# Fitting a nanobody to the acidic, helical face of EspC

How does a binder grip a surface where carboxylates sit right beside nonpolar side chains? Covering the nonpolar parts is usually favorable, but stripping water from an acid is costly unless it gets a new partner. That was the problem at this mostly helical site on the excreted virulence factor EspC, and the binder was a 117-residue nanobody.

Target sequence: MLEEKLDTLSQMMAQHMARPFPPGFRGLNIEDEDMVMLDADAYGWATRVLKGPLSAQYRSGLAQLTLACERVLPAIDDQYAAQYYEHVHDMVVLAAEIESLREK

Starting nanobody: QVQLVESGGGLVQAGGSLRLSCAASGIDISLYSMAWYRQDPGKQRALVARIYSFGVTKYDDSVKGRFTISRDNAKNTVHLQMNSLKPEDTAVYYCNAYYSAPGVEYWGQGTQVTVSS

Modelled complex:
């Protein structure tokens, strides 16, 4: 259950790294989010979750990332970029789900 | 084998309404971003409306306020309520499903919408 979700997250992160960053998104802000930083933060938090449980103070960071992804996605017009950030969102959601299971 | 089957298209007078349905099999749409695209002859398919797995919607500017996309995960269906139809809404409408891991996309066969003046 938990181990299966960790394996899935690891696979999603590998898939993410294989995708080129969307052309034209360096330096772009959407809905007050720096698109490079959103990507980097999501990857960094997912990496931390793969290494072990987060402390309670850091779990709010995953929730904030989820909300940021959900705010920016409808404003992305480019289909490739939209799919790229949908994958980012799904990684963050799975990471948050893993942390929720660890609290039990 | 994934299938998306559209229905609800047809001929309608300008100002009228249609409700398109997309029945999915072989996938659980709760994990998918679902969308409706339209295609005019000789052109690429264009996004009309999208509903993400998390429930947020996105619309092409030309249909905002007139069309509503919705999903029913329990019935594994997606709908497009099309109100205040105009002749320029005439097109073939396609259901689309996208799942980010592993980045897979599925398409229906399309349903014709024809709006007469």
């Amino acid at each position: 259950m938990l181990e299966e979700k960790l394996d899935t997250l690891s696979q999603m992160m590998a898939q993410h790294m294989a995708r080129p960053f969307p052309p034209g998104f360096r330096g772009l802000n959407i809905e007050d989010e720096d698109m490079v930083m959103l990507d980097a933060d999501a990857y960094g938090w997912a990496t931390r979750v793969l290494k072990g449980p987060l402390s309670a103070q850091y779990r709010s960071g995953l929730a904030q990332l989820t909300l940021a992804c959900e705010r920016v996605l409808p404003a992305i017009d480019d289909q490739y970029a939209a799919q790229y950030y949908e994958h980012v969102h799904d990684m963050v959601v799975l990471a948050a789900e893993i942390e929720s299971l660890r609290e039990k | 084998q994934v299938q998306l089957v559209e229905s609800g298209g047809g001929l309608v007078q300008a100002g009228g309404s249609l409700r398109l349905s997309c029945a999915a099999s072989g996938i659980d749409i709760s994990l998918y971003s679902m969308a409706w695209y339209r295609q005019d002859p000789g052109k690429q398919r264009a996004l009309v409306a999208r509903i993400y797995s998390f429930g947020v919607t996105k619309y092409d500017d030309s249909v905002k306020g007139r069309f509503t996309i919705s999903r029913d995960n329990a019935k594994n269906t997606v709908h497009l309520q099309m109100n205040s139809l105009k002749p320029e809404d005439t097109a073939v409408y396609y259901c689309n499903a996208y799942y980010s891991a592993p980045g897979v996309e599925y398409w229906g066969q399309g349903t014709q919408v024809t709006v007469s003046s």

The structures here were modelled, and every effect on binding was a computational judgment of the interface, with nothing measured. Numbering is sequential along each chain rather than by an antibody scheme. Each design was built on the best one so far, called the reference, and compared with it.

## Design 1: F54Y

F54, in the nanobody's CDR2, lay against target E70, L73 and H89. Tyrosine there was predicted to impair binding, and the starting design remained the reference. The model could not place the variant reliably. Perhaps the added hydroxyl had neither room nor a partner.

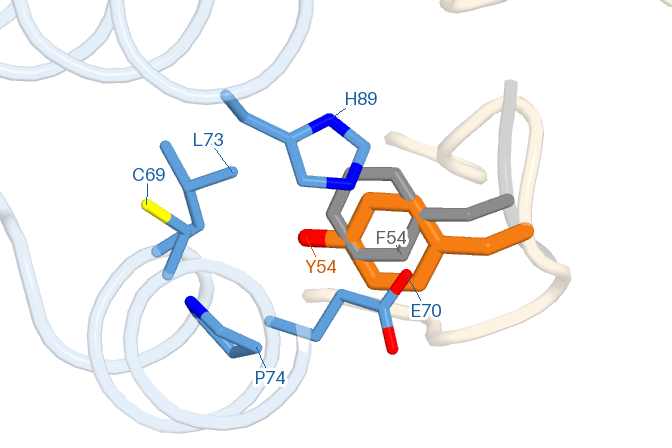
F54Y near target E70, L73 and H89, with the old side chain gray, the new one orange and target residues blue. These views use one predicted model apiece and draw its polar contacts as dashes; the discussion ignores those that don't recur across predictions.

## Design 2: T57I

T57 in CDR2 only grazed target P74. With isoleucine, computed binding went up, and this became the reference. I57 made just as little contact, but hydrogen bonds appeared from binder S33 to target E86 and from binder K58 to the target's P74 backbone. The benefit was probably indirect, through how the loop sat.

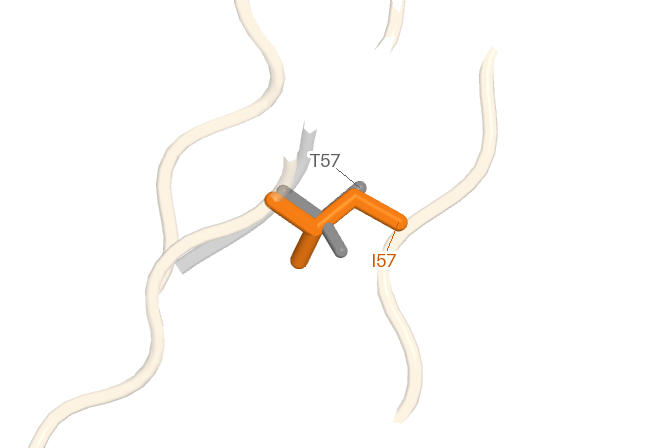
T57I, with no target residue close enough to be drawn.

## Design 3: Y52N+S100L

Y52 in CDR2 rested on target L73 and E86. S100 in CDR3 touched target E86 and H87, with a backbone hydrogen bond to H87 and another hydrogen bond to D90. The double edit was expected to be a much weaker binder, and no dependable pose emerged. Losing either the ring or the serine hydroxyl could have been responsible.

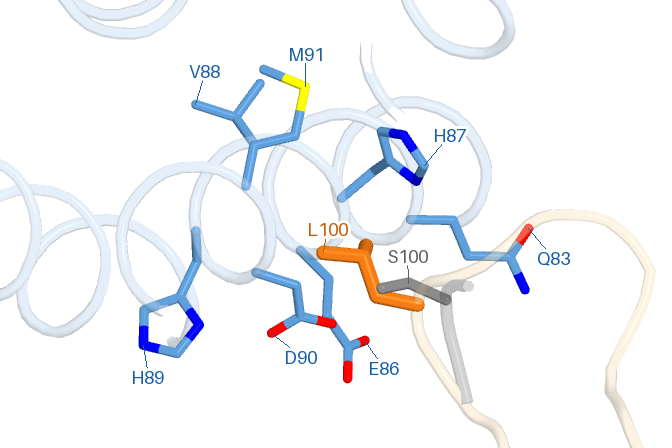
S100L laid onto the reference pose, near target E86, H87 and D90.

## Design 4: V56G

V56 in CDR2 leaned on target P74. Glycine came out ahead in the prediction and was carried forward. G56 scarcely reached P74, and binder K58 also stopped packing there, so contacts did not explain the gain. The loop may have preferred less bulk, or a backbone shape that glycine adopts easily.

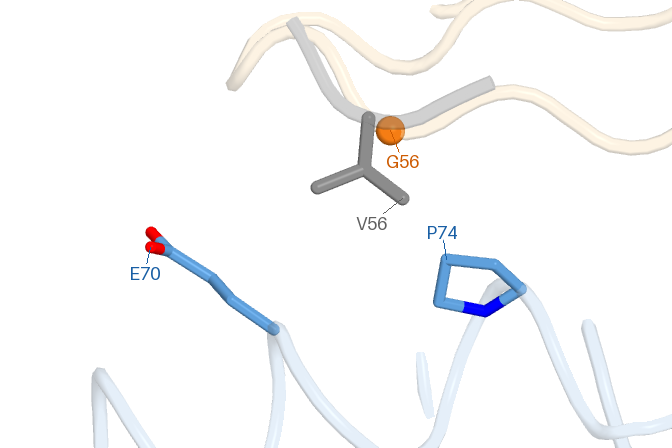
V56G beside target E70 and P74.

## Design 5: A101P

A101 in CDR3 touched target M12. Proline was predicted to diminish binding, so the reference stood. P101 still met M12 and binder K58 regained target P74, but binder S100 lost its backbone hydrogen bond to target H87. Proline restricts the residue before it, which may have cost that bond in this loop.

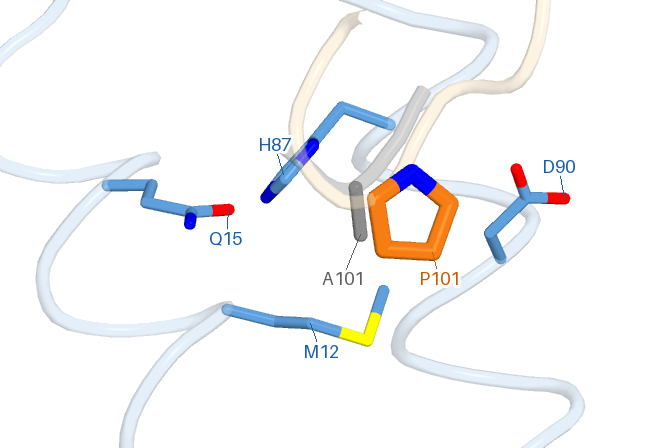
A101P near target M12, Q15, H87 and D90.

## Design 6: S33I+Y52Q

S33 in CDR1 had only marginal contact with target E86 in this reference, while Y52 covered target L73 and E86. Computed binding fell sharply with the two edits, and the model found no convincing arrangement. Both altered the surroundings of E86, so their effects could not be separated here.

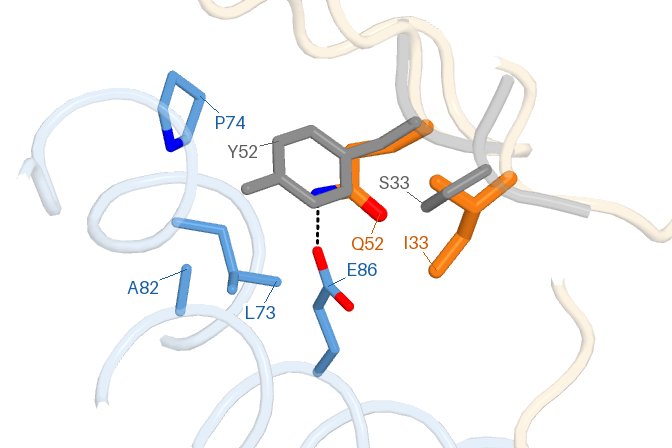
S33I+Y52Q near target L73, P74, A82 and E86.

## Design 7: Y52R

This edit alone replaced the ring lying on target L73 and E86. It was predicted to impair binding severely, again without a trustworthy pose. Arginine could in principle pair with E86, but its charge apparently could not substitute for a broad aromatic face against L73.

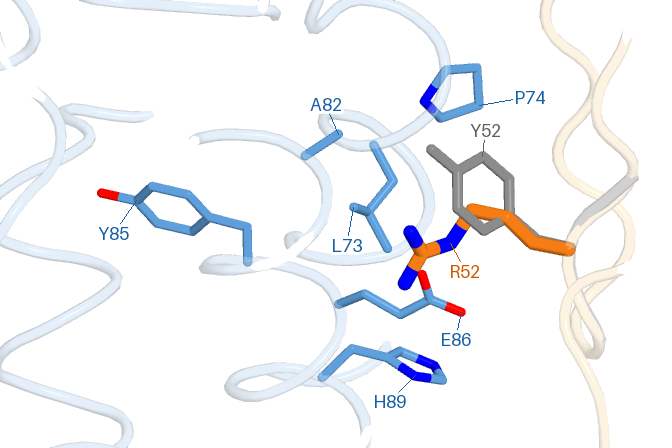
Y52R laid onto the reference pose, near target L73, E86 and H89.

## Design 8: S33I

S33, at the fringe of target E86, was now changed by itself. The design came out behind in the prediction. I33 packed against E86, binder Y52 gained a hydrogen bond to the target's L73 backbone, and binder F54 shifted from target H89 toward P74. Hydrocarbon was probably a poor neighbor for the carboxylate. The milder loss suggested that Y52Q had contributed to design 6's outcome.

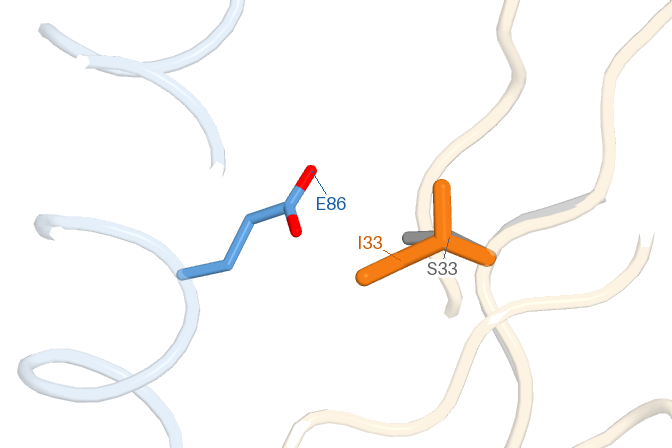
S33I next to target E86.

## Design 9: K58G

K58 in CDR2 lay against target D77 and formed a salt bridge with it. With glycine, computed binding went down. G58 only brushed target P74, and although binder Y37 reached target Q79, binder D61 now sat close to D77. Trading an attraction for two neighboring negative charges was the likely cost.

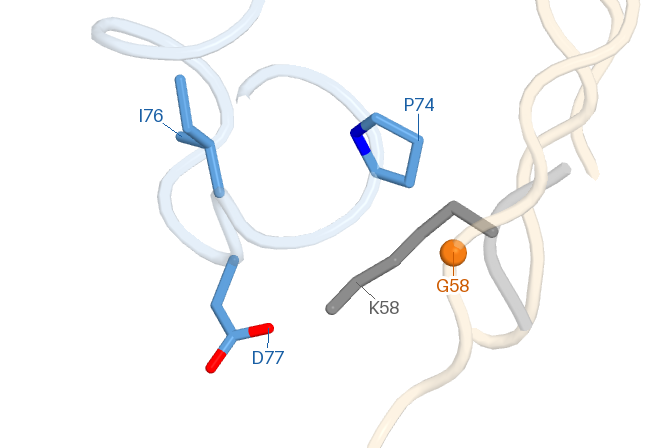
K58G near target P74, I76 and D77.

## Design 10: F54R

F54 still sat on target E70, L73 and H89. The arginine variant was expected to be a far weaker binder and had no reliable placement. As with tyrosine, a more polar side chain seemed ill suited to this patch, despite the nearby glutamate.

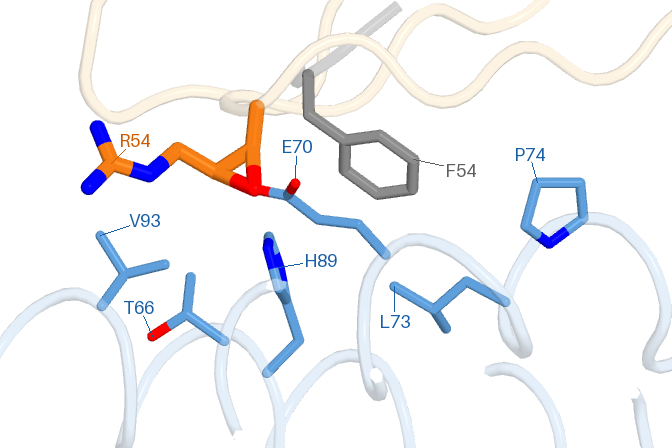
F54R near target E70, L73, P74 and H89.

## Design 11: S53K

S53 in CDR2 had no consistent contact with the target. Lysine was predicted to boost binding, giving a new reference. K53 formed a salt bridge with target D90. Its length probably let an idle position reach the acid while leaving the flanking binder rings, Y52 and F54, in place.

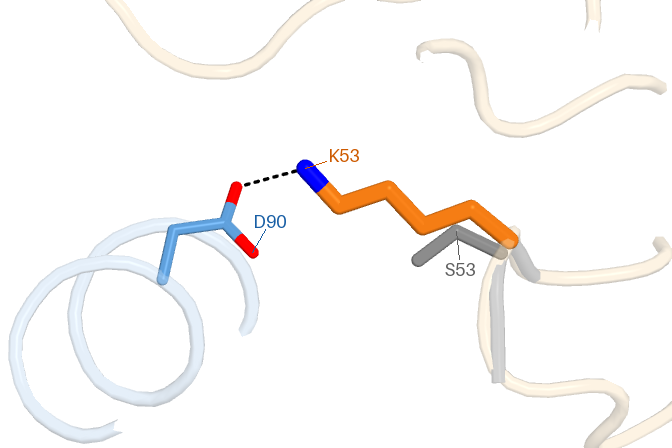
S53K with target D90.

## Design 12: A101P+P102T

In CDR3, A101 contacted target M12 and P102 just skimmed target Q15. Together the edits were predicted to improve binding, and both were kept. P101 now rested on target D90, T102 had no lasting contact, and binder S100 no longer packed on target H87.

Moving the proline one position earlier may have reshaped the loop. A101P alone had lowered computed binding, but that was before K53 arrived, so neither edit could take the credit individually.

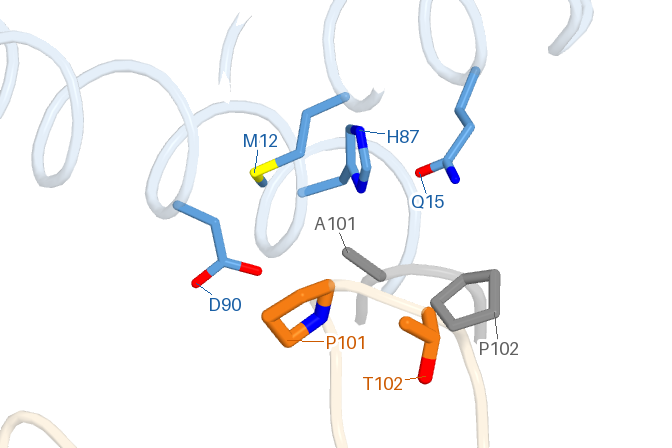
A101P+P102T near target M12, Q15, H87 and D90.

## Design 13: Y98R

Y98 in CDR3 spanned target Q83 and E86. Arginine came out far behind in the prediction. R98 kept only Q83. Binder F54 picked up target P74, but binder K58 lost it, and the hydrogen bonds from binder S33 to target E86 and binder Y52 to the target's L73 backbone disappeared. The ring may have helped seat the whole interface.

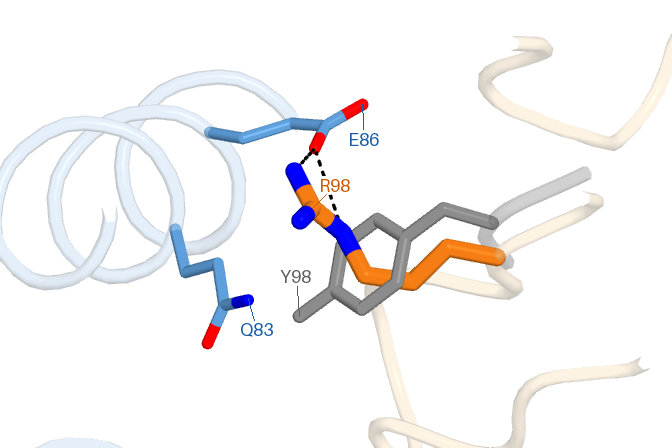
Y98R beside target Q83 and E86.

## Design 14: K53S

K53, salt-bridged to target D90, went back to serine. Computed binding dropped, so lysine stayed. S53 again had no steady partner. New contacts from binder Y37 to target Q79 and from binder S100 to the target's E86 backbone evidently did not compensate, which supported the salt bridge as the reason for design 11's gain.

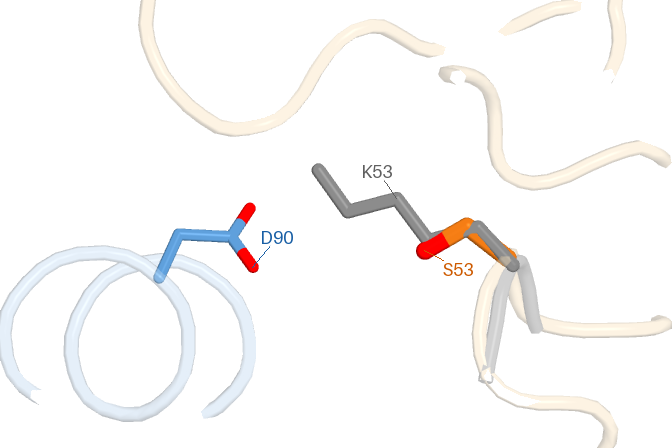
K53S with target D90.

## Design 15: F54M+Y98H

F54 covered target E70, L73 and H89, and Y98 covered target Q83 and E86. Changing both was predicted to diminish binding greatly, and the pose became uncertain. Flexible methionine and the smaller histidine ring may have fitted less well, though neither was tested alone.

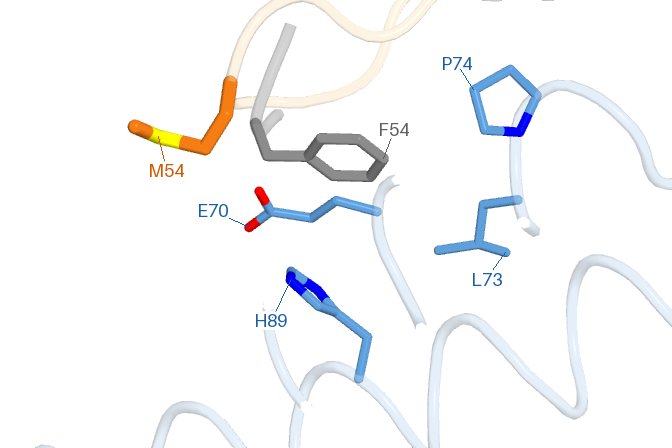
F54M laid onto the reference pose, near target E70, L73, P74 and H89.

## Design 16: P101L

P101 lay against target D90. The leucine variant was expected to be a weaker binder. Yet L101 touched both target M12 and D90, and binder Y37 gained a hydrogen bond to target Q79. The contacts did not explain the loss; proline's rigidity may have mattered in this version of the loop.

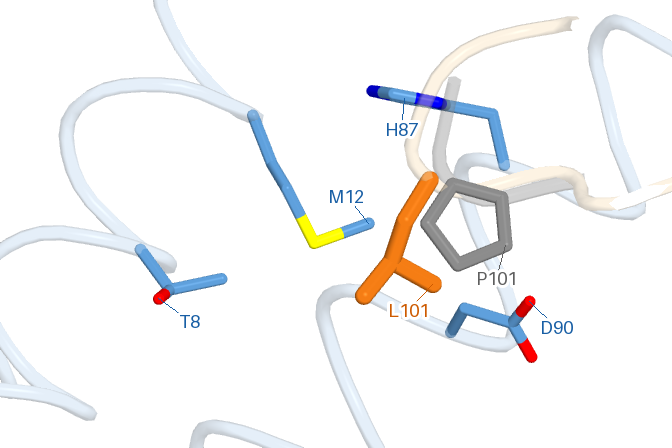
P101L near target T8, M12, H87 and D90.

## Design 17: R50Q+Y52L

R50 in CDR2 lightly touched target Q79 and A82. Y52 packed on target L73 and E86 and hydrogen-bonded to the L73 backbone. Computed binding fell steeply, leaving no credible pose. Leucine lacks both the ring and the hydroxyl, but R50Q also removed a positive charge facing an acidic target, so the cause was unresolved.

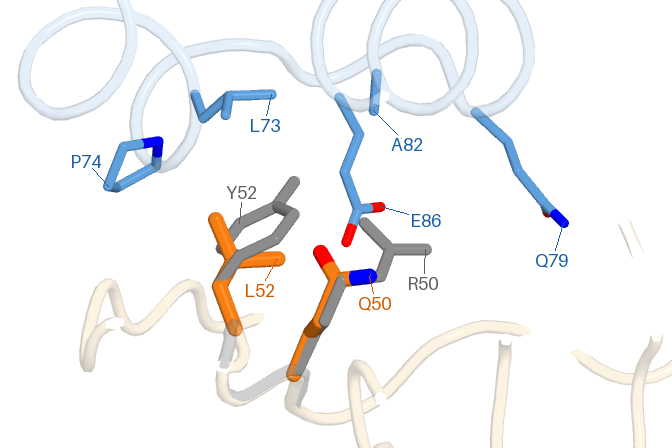
R50Q+Y52L laid onto the reference pose, near target L73, Q79, A82 and E86.

## Design 18: G56L

G56 made only glancing contact with target P74. Leucine was predicted to impair binding heavily. L56 pressed on target E70 and P74, and binder Y37 and K58 gained hydrogen bonds, while binder P101 lost target D90. Taken with V56G, this suggested that bulk here disturbed the loop or its seating.

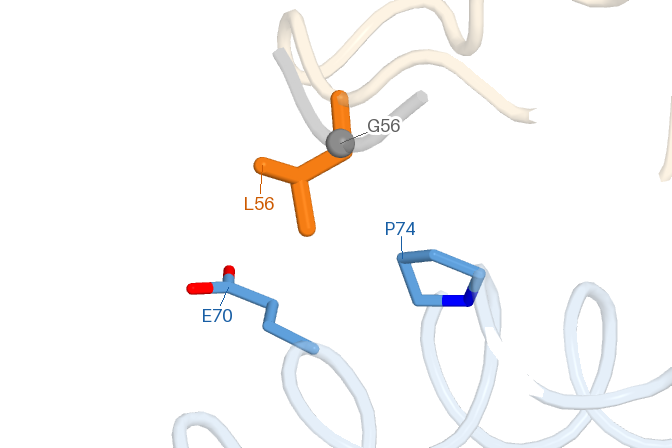
G56L beside target E70 and P74.

## Design 19: K58N+P101W

K58 packed on target P74 and D77 and held the D77 salt bridge, while P101 sat on target D90. The pair came out behind in the prediction, leaving the reference unchanged. N58 hydrogen-bonded to D77 and the P74 backbone, and W101 reached target T8, M12 and D90, hydrogen-bonding to the last. Losing the charge, the proline or both may have outweighed these contacts.

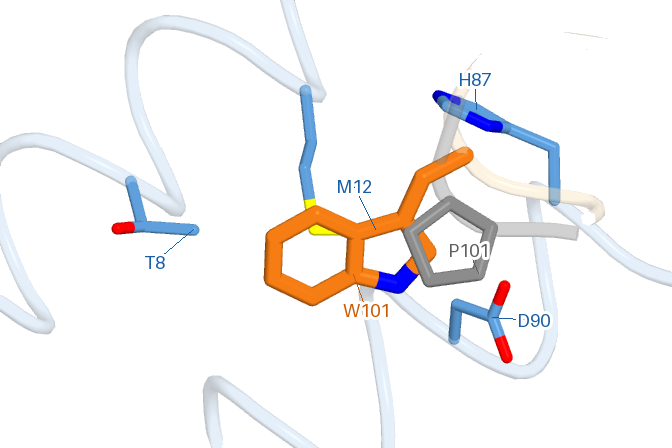
P101W near target T8, M12, H87 and D90.

## What this target wants from a binder

The best was design 12, carrying S53K+V56G+T57I+A101P+P102T. It had a confidently modelled interface and was expected to be a much stronger binder than the start.

Final nanobody: QVQLVESGGGLVQAGGSLRLSCAASGIDISLYSMAWYRQDPGKQRALVARIYKFGGIKYDDSVKGRFTISRDNAKNTVHLQMNSLKPEDTAVYYCNAYYSPTGVEYWGQGTQVTVSS

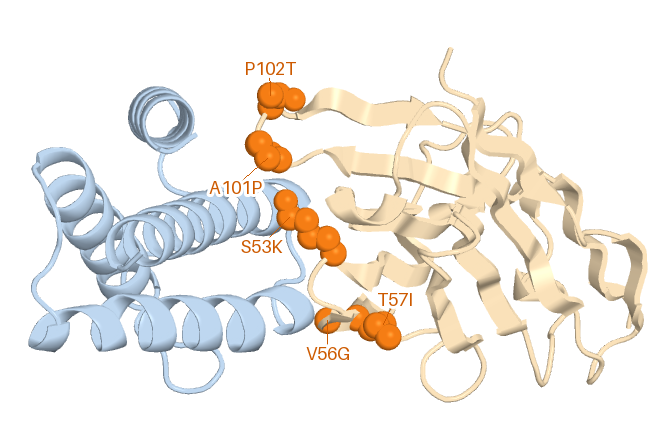
The final complex, with the target pale blue, the binder pale orange and side chains that differ from the start as orange spheres.

The predictions favored three aromatic anchors on the binder: Y52 on target L73 and E86, F54 on target E70, L73 and H89, and Y98 on target Q83 and E86. Every design that replaced one lost ground, even with tyrosine at 54.

Around these, they favored binder lysines at 53 and 58 to pair with target D90 and D77. Small polar side chains fitted binder positions 33 and 100, hydrogen-bonding to target E86 and D90, although S100 was never changed alone. G56, I57 and the P101/T102 pair seemed to help through loop shape.

The things to avoid, by these predictions, were trading an anchor ring for arginine, removing either lysine, and adding hydrophobic bulk at binder positions 33, 56 or 101. Those larger side chains touched more of the target, yet computed binding went down.